# Reading the interface of a minibinder with cytochrome b5 reductase

The surface covered by this binder runs from the start of a short helix, across exposed β-strands, to a group of loops bearing nonpolar and aromatic side chains. Lysines and an arginine are scattered along it. It belongs to the FAD-binding FR-type domain of NADH-cytochrome b5 reductase 2 from Scheffersomyces stipitis.

Target sequence: DEWIDLKLISSHDLSHDTKHLVFELPNKDDVSGLVTASLLMTKFVTPKGSNVIRPYTPVSDTEQAGTIDFVVKKYEGGKMSSHIHDLKPNDTLSFKGPFVKWKWE

The binder is a 69-residue miniprotein that meets this surface with helix 1, helix 2 and the loop between them.

Starting binder sequence: SEERLRRRYLREYDNLMEAADQYEPLEDEEADDRKVRRIGILFVELLINLANAERAERIVRRIYEILRQ

The predicted pose of the binder on its target:
């Protein structure tokens, strides 16, 4: 239940407004532990010192080791989506979670 | 059809994500964290219930209600 910084490994355009991003987990042997439909909170701090916290659900397999994937659409005027789209490899983003687990029925 | 319902509520999901991302953070960090978490949980629930019109509609309304607060 604490914020951890994950490093962006890669960012690829899927379309004019959507990117596929891959973040590195703290240990290469770690798996996300996320089940279908999980919630992660993301955070960055603006230059003025305000926290921007937004929820995202990853798209990677729960058994994927070492990394976690997101597909993020950029919304005009969106604080976090714009920030995420500006990230470069080796930049970090703060994550907290998971908060919600849902098992396949 | 189930496919039509999923497309409809995916559009609503996208509209809600836009609104939530444009949302101005509360000054009280703890209150803001709680509010964003509530919305996030509902986003996950919406994705699970895209083909259940009654549940999906209720979730959409709830997210908008929280965003207005």
């Amino acid at each position: 239940d604490e914020w951890i910084d994950l490093k962006l490994i890669s960012s690829h355009d899927l379309s004019h407004d959507t990117k596929h991003l891959v973040f590195e987990l703290p240990n290469k042997d770690d798996v996300s532990g996320l089940v279908t439909a999980s919630l992660l909170m993301t955070k960055f701090v603006t230059p003025k010192g305000s926290n921007v916290i937004r929820p995202y659900t990853p798209v990677s397999d729960t058994e994927q080791a070492g990394t976690i994937d997101f597909v993020v659409k950029k919304y005009e005027g969106g604080k976090m989506s714009s920030h995420i789209h500006d990230l470069k490899p080796n930049d970090t983003l703060s994550f907290k979670g998971p908060f919600v687990k849902w098992k396949w029925e | 059809s189930e496919e039509r319902l999923r497309r409809r509520y995916l559009r609503e999901y996208d509209n809600l994500m836009e609104a939530a991302d444009q949302y101005e953070p509360l000054e009280d960090e703890e209150a803001d964290d709680r509010k964003v978490r509530r919305i996030g949980i509902l986003f996950v629930e919406l994705l699970i219930n895209l083909a259940n019109a009654e549940r999906a509609e209720r979730i959409v309304r709830r997210i908008y209600e929280i965003l207005r607060q």

All structures and changes in binding described here are predictions, not measurements. Each mutant is compared with the parent, meaning the best design up to that point.

## The connecting loop

Y23E, in the binder's loop, is predicted to bind far worse than the parent. Tyr23 rests against target Arg54 and also makes a backbone hydrogen bond to it. Glutamate might seem a natural partner for arginine, yet the mutant cannot be placed reliably on the target. One possible reason is that another negative charge between the binder's Asp21 and Glu24 unsettles the loop.

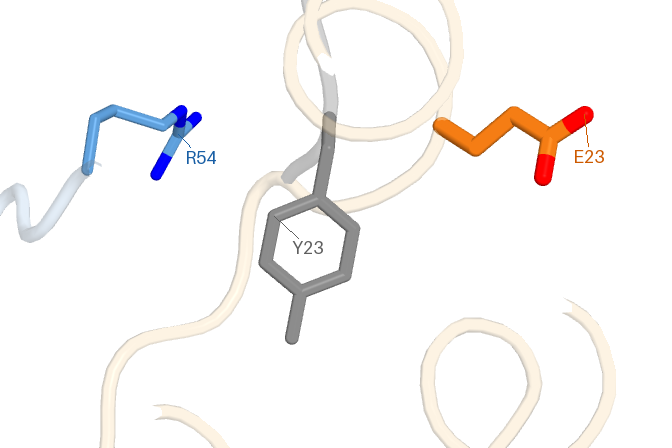
Y23E beside target Arg54, with the old side chain in gray, the new one in orange and the target residue in blue. Dashes in these pictures mark polar contacts in a single prediction; some don't hold up in repeat predictions, and the text doesn't count them.

## Helix 2 across the strands

V36M, in helix 2, ranks far better. Valine touches target Met41, Ile53, Arg54 and Pro55, whereas methionine touches only Ile53. Elsewhere, binder Gln22 gains a backbone hydrogen bond to target Lys79, and binder Glu29 comes against target Ile53. Methionine is flexible and suits a helix better than β-branched valine, so it may let the binder settle more comfortably, although its own contacts do not explain so large a gain. This mutant becomes the parent.

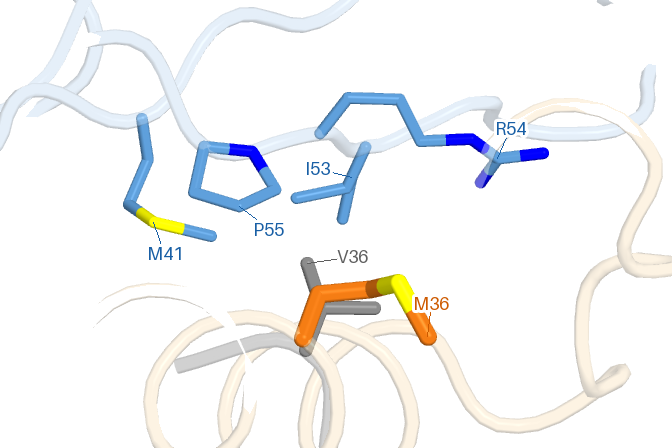
V36M with target Met41, Ile53, Arg54 and Pro55.

E29D, near the start of helix 2, is predicted to impair binding. Glu29 forms a salt bridge with target Lys43, hydrogen bonds with Trp3 and Asn51, and lies against Asn51 and Ile53. Aspartate keeps only the Asn51 interactions, and the bond from binder Gln22 to target Lys79 also goes. Since the charge is unchanged, the likely problem is reach: aspartate is one methylene shorter.

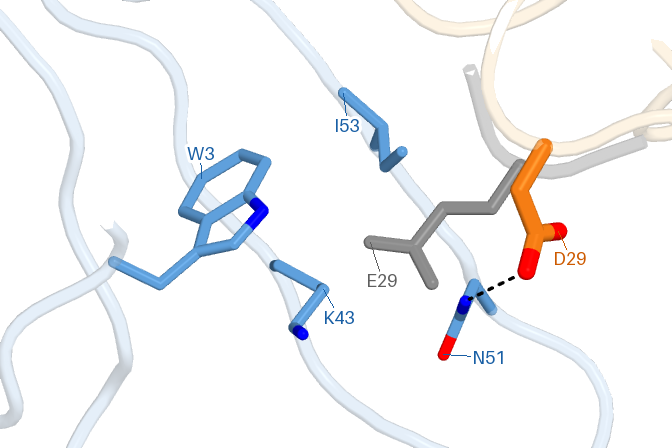
E29D with target Trp3, Lys43, Asn51 and Ile53.

Two turns along the helix, R37M ranks worse. Arg37 lies on target Met41 and Phe99, close to the like charge of Lys96. Methionine keeps the nonpolar contacts and removes that apparent repulsion, but binder Gln22 loses its bond to target Lys79 and binder Glu29 leaves target Ile53. The local contacts do not explain the result. Arginine may help position the helix, so a nearby like charge is not necessarily a defect.

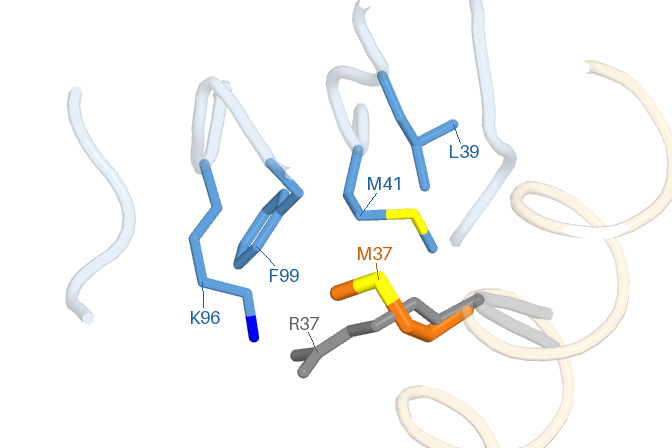
R37M with target Leu39, Met41, Lys96 and Phe99.

With R37W at the same position, the design is predicted to bind far worse. Tryptophan retains target Met41 but trades Phe99 for Leu39, and the same contacts of binder Gln22 and Glu29 disappear. A broad, rigid ring probably fits this space less well than a slender chain, which would explain why it costs more than methionine.

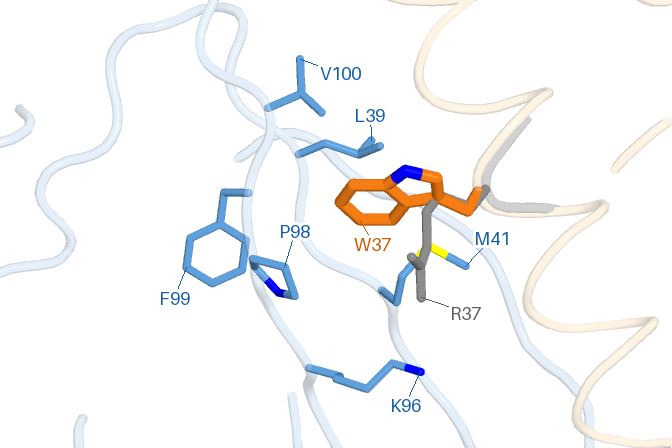
R37W among target Leu39, Met41, Lys96 and Phe99.

## Helix 1 and the target's short helix

D21W, near the end of helix 1, ranks far worse. Asp21 forms a salt bridge with target Arg54 and hydrogen bonds with the backbone of Lys79, Met80 and Ser81, as well as the Ser81 side chain. The first turn of a helix exposes backbone NH groups, and a small carboxylate is well suited to cap them. Tryptophan can supply neither the cap nor the charge, and the mutant has no dependable bound arrangement.

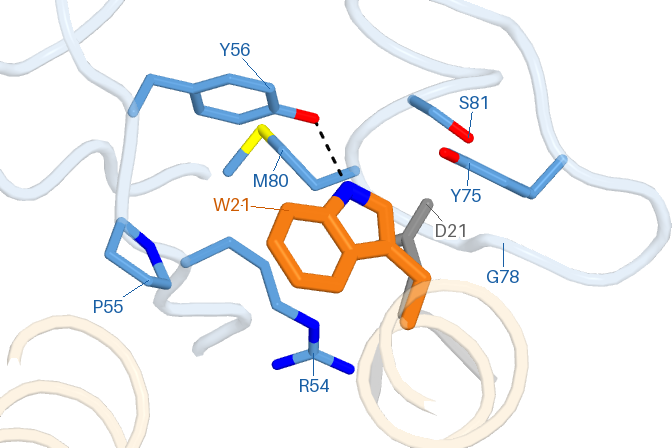
D21W with target Arg54, Tyr75, Gly78, Met80 and Ser81.

One turn earlier, E18L is predicted to impair binding severely. Glu18 leans on target Tyr75 in the parent, while the leucine mutant's position on the target is uncertain. Leucine can ordinarily sit well against an aromatic ring, so this contact does not account for the loss. Glutamate's charge may matter near such a basic surface.

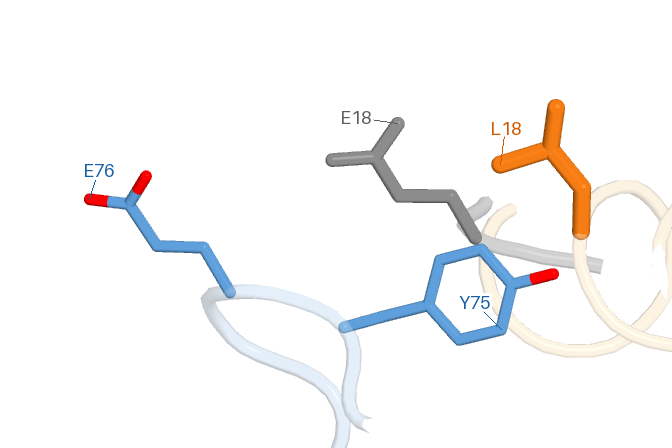
E18L beside target Tyr75 and Glu76.

## Helix 2 along the nonpolar loops

I41L, in helix 2, ranks about the same as the parent. Isoleucine only grazes target Leu39, whereas leucine makes fuller contact, and binder Glu45 gains a salt bridge to target Lys101. Rearranging a side chain of the same size apparently offers little net benefit, and Ile41 stays.

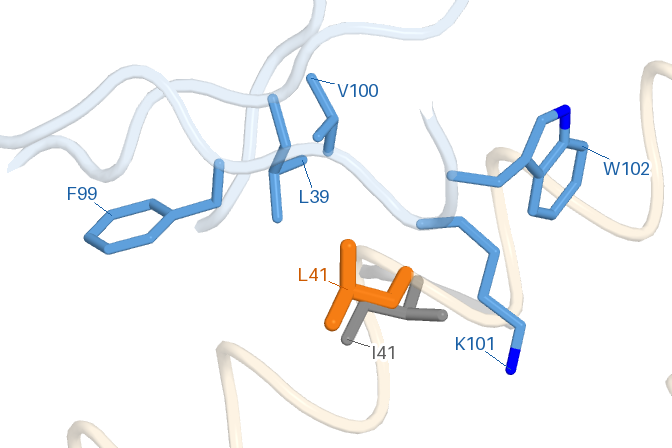
I41L with target Leu39 and the stretch from Phe99 to Trp102.

Farther along, I48F is predicted to bind far worse. Ile48 sits against target Trp102 and Trp104, but with phenylalanine no trustworthy complex emerges. Aromatic neighbours do not guarantee favourable stacking, and the larger ring may lack the room or the angle to fit.

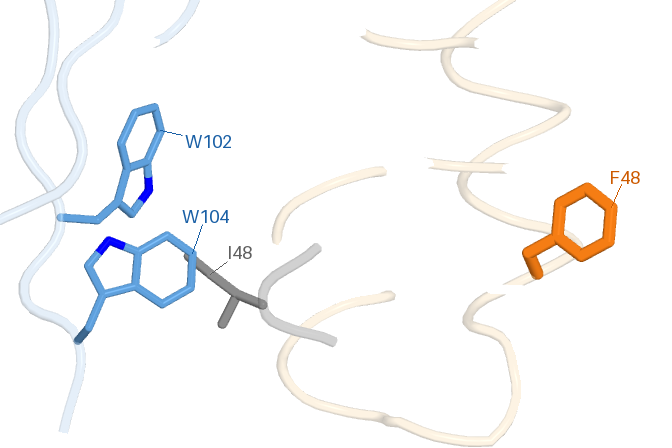
I48F, laid onto the parent's pose, beside target Trp102 and Trp104.

## The helix cap

D21E ranks worse than the parent. Glutamate preserves the hydrogen bonds to the backbone of target Lys79, Met80 and Ser81 and adds contacts with Tyr56 and Tyr75. Binder Tyr23 also gains a backbone hydrogen bond to target Lys79. However, the salt bridge to target Arg54 is lost. Aspartate seems to have just the length needed to cap the helix and engage the arginine at once.

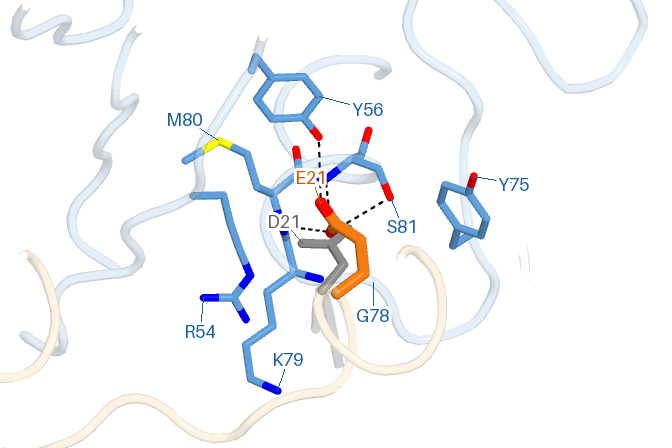
D21E with target Arg54, Tyr56, Tyr75 and Gly78 through Ser81.

## The contact face of helix 2

The double mutant R37F+I48W is predicted to bind far worse. In the parent, Arg37 meets target Met41 and Phe99, and Ile48 meets target Trp102 and Trp104. The mutant's placement is too uncertain to assign contacts. Neither mutation can be blamed alone, though the outcome agrees with the earlier aromatic substitutions at both positions.

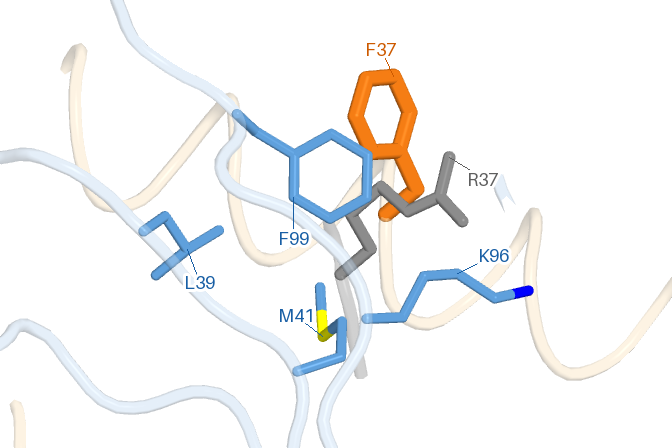
R37F with target Leu39, Met41, Lys96 and Phe99.

D33E, in the part of helix 2 facing the strands, is predicted to improve binding. Aspartate already forms a salt bridge with target Lys96. Glutamate keeps it and also lies against Ile53 and Lys96 itself, so the extra methylene probably adds contact surface without sacrificing the charge pair. The parent now carries V36M+D33E.

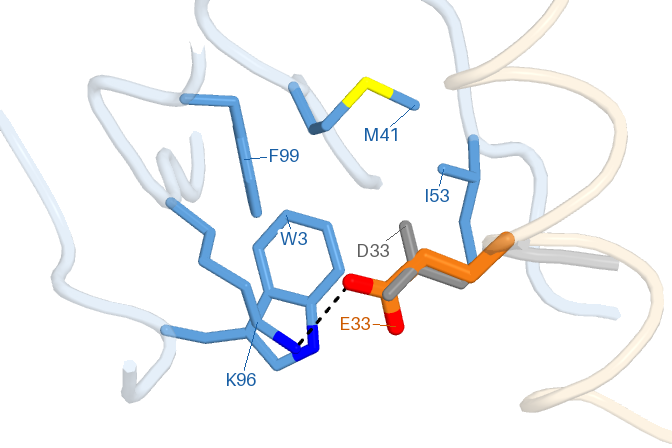
D33E with target Trp3, Met41, Ile53, Lys96 and Phe99.

## Around target Arg54 and Leu39

D21S ranks far worse than this parent. The salt bridge and hydrogen bond network of Asp21 give way to a simple contact with target Tyr75. Binder Ala20 loses its backbone bond to target Arg54, and binder Pro25 leaves target Val52 and Lys79. New contacts from binder Ile41 and Glu45 to target Trp102 do not compensate. Being small and polar is evidently insufficient, and the substitutions at position 21 together suggest that both charge and length matter.

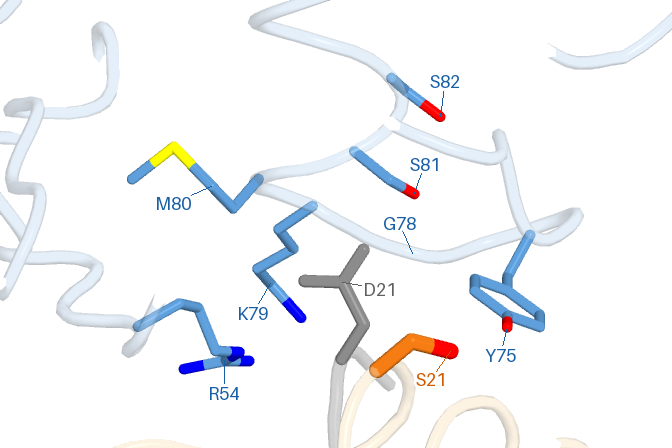
D21S with target Arg54, Tyr75 and Gly78 through Ser82.

Y23S+I41F changes the loop and helix 2 together and is predicted to bind better. Ser23 keeps the backbone hydrogen bond to target Arg54, which needs no ring. Ile41 touches only target Val100 in this parent, whereas Phe41 spreads across Leu39, Phe99, Val100 and Lys101. Meanwhile, binder Pro25 loses target Val52 and Lys79, and binder Ile48 loses target Trp102. The wider coverage by phenylalanine is a plausible source of the gain, but neither mutation is tested alone. Both pass into the parent.

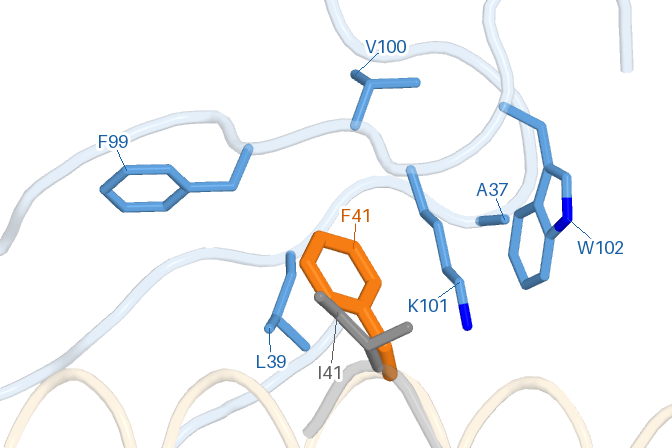
I41F with target Ala37, Leu39 and Phe99 through Trp102.

## The margins of helix 2

E45D leaves predicted binding about unchanged. Glu45 only brushes target Lys101, and the shorter aspartate has no lasting contact with the target. There seems to be little to lose here, and the parent keeps glutamate.

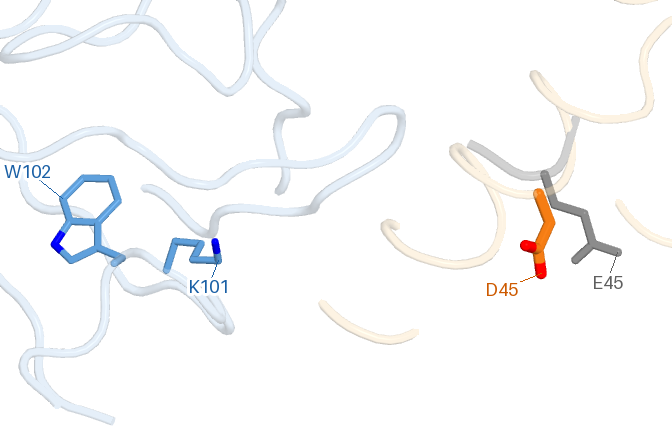
E45D near target Lys101 and Trp102.

Next door, V44I ranks level with the parent. Valine touches target Ala37, and isoleucine reaches Leu39 as well. The site appears to accommodate the extra carbon without rewarding it, so Val44 remains.

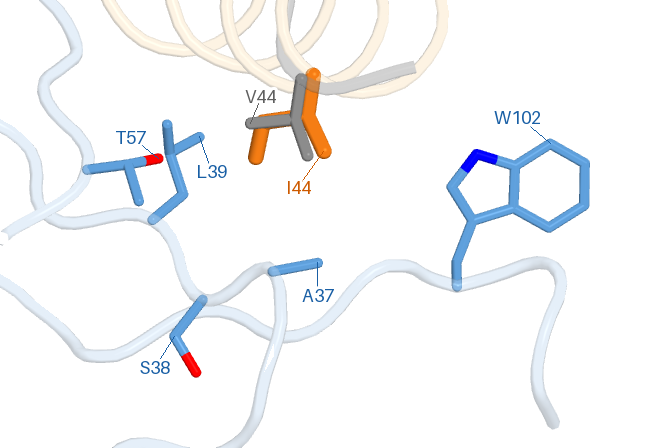
V44I with target Ala37, Ser38, Leu39, Thr57 and Trp102.

D32E, early in helix 2, makes no clear difference to predicted binding. Asp32 skims target Asn51 and Ile53, while glutamate rests on Ile53 and forms a salt bridge with Arg54. Binder Gln22 and Pro25 gain contacts with target Lys79, and Pro25 also meets target Asn51. However, binder Glu29 loses its hydrogen bond to target Asn51 and its contact with Ile53. The gains and losses may cancel, and the mutation is not kept.

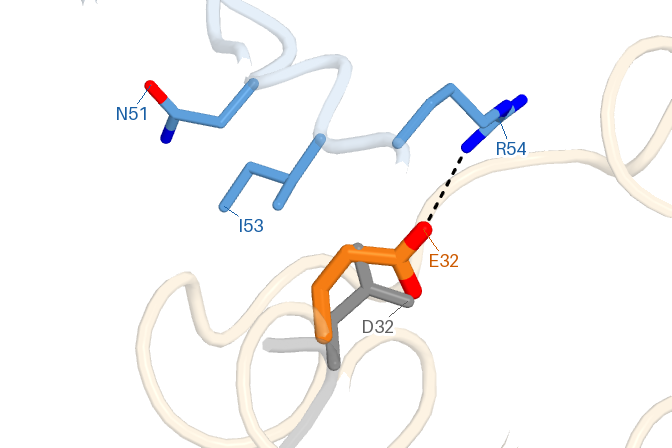
D32E with target Asn51, Ile53 and Arg54.

## The loop and the nonpolar patch

S23K+F41Y ranks about the same as the parent. Lysine makes the same backbone hydrogen bond to target Arg54 as serine. Tyrosine retains target Leu39, Phe99 and Lys101 but not Val100, and binder Pro25 picks up target Asn51 and Lys79. The pair is tolerated, although opposing effects cannot be excluded, and it is not carried forward.

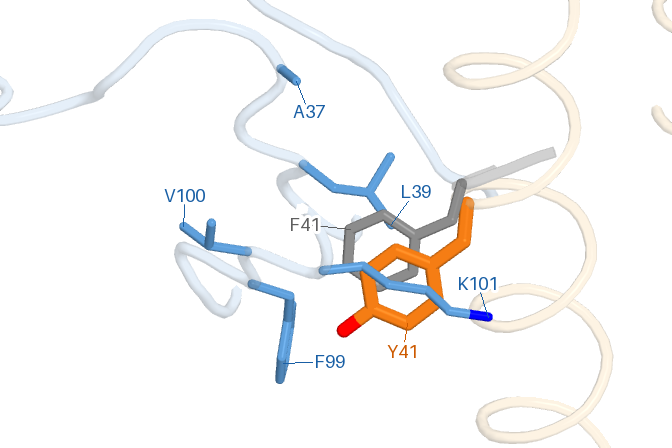
F41Y with target Ala37, Leu39, Phe99, Val100 and Lys101.

## The whole interface

The best design in the series is Y23S+D33E+V36M+I41F, which is predicted to bind far better than the starting binder and has a confidently modelled interface.

Final binder sequence: SEERLRRRYLREYDNLMEAADQSEPLEDEEADERKMRRIGFLFVELLINLANAERAERIVRRIYEILRQ

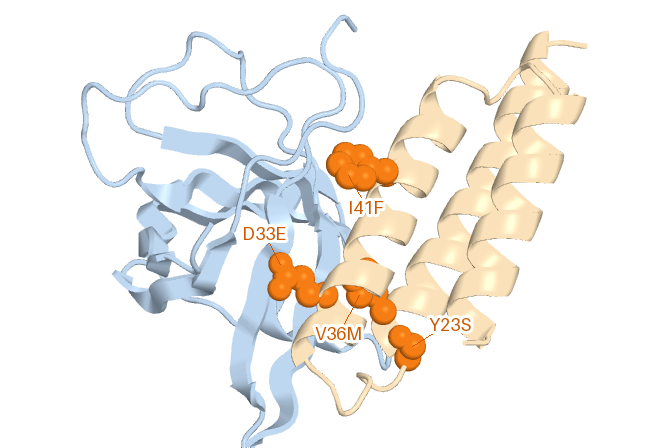
The final complex, with the target in pale blue, the binder in pale orange and the side chains that differ from the start as orange spheres.

At the target's short helix, the predictions favor an aspartate at binder position 21, capping target Lys79 to Ser81 while pairing with Arg54. Nearby, binder Asp14, Met17 and Glu18 gather around target Tyr75. Of these only Glu18 is varied, and it is strongly preferred to leucine. Position 23 holds target Arg54 through its backbone and accepts serine or lysine in the combinations tried.

Across the strands, the predictions favor long, flexible binder side chains: Glu29 reaching target Lys43, Glu33 pairing with target Lys96, Met36 on target Ile53, and Arg37 over target Met41 and Phe99. At the patch around target Leu39, the best designs carry an aromatic ring at binder position 41, though it is only tested alongside a change at 23. Conservative changes at binder positions 32, 44 and 45 matter little.

The predictions disfavor replacing the binder's Asp21, even with glutamate, as well as shortening Glu29, placing leucine at 18 or glutamate at 23, exchanging Arg37 for a nonpolar residue, and putting an aromatic ring at 48.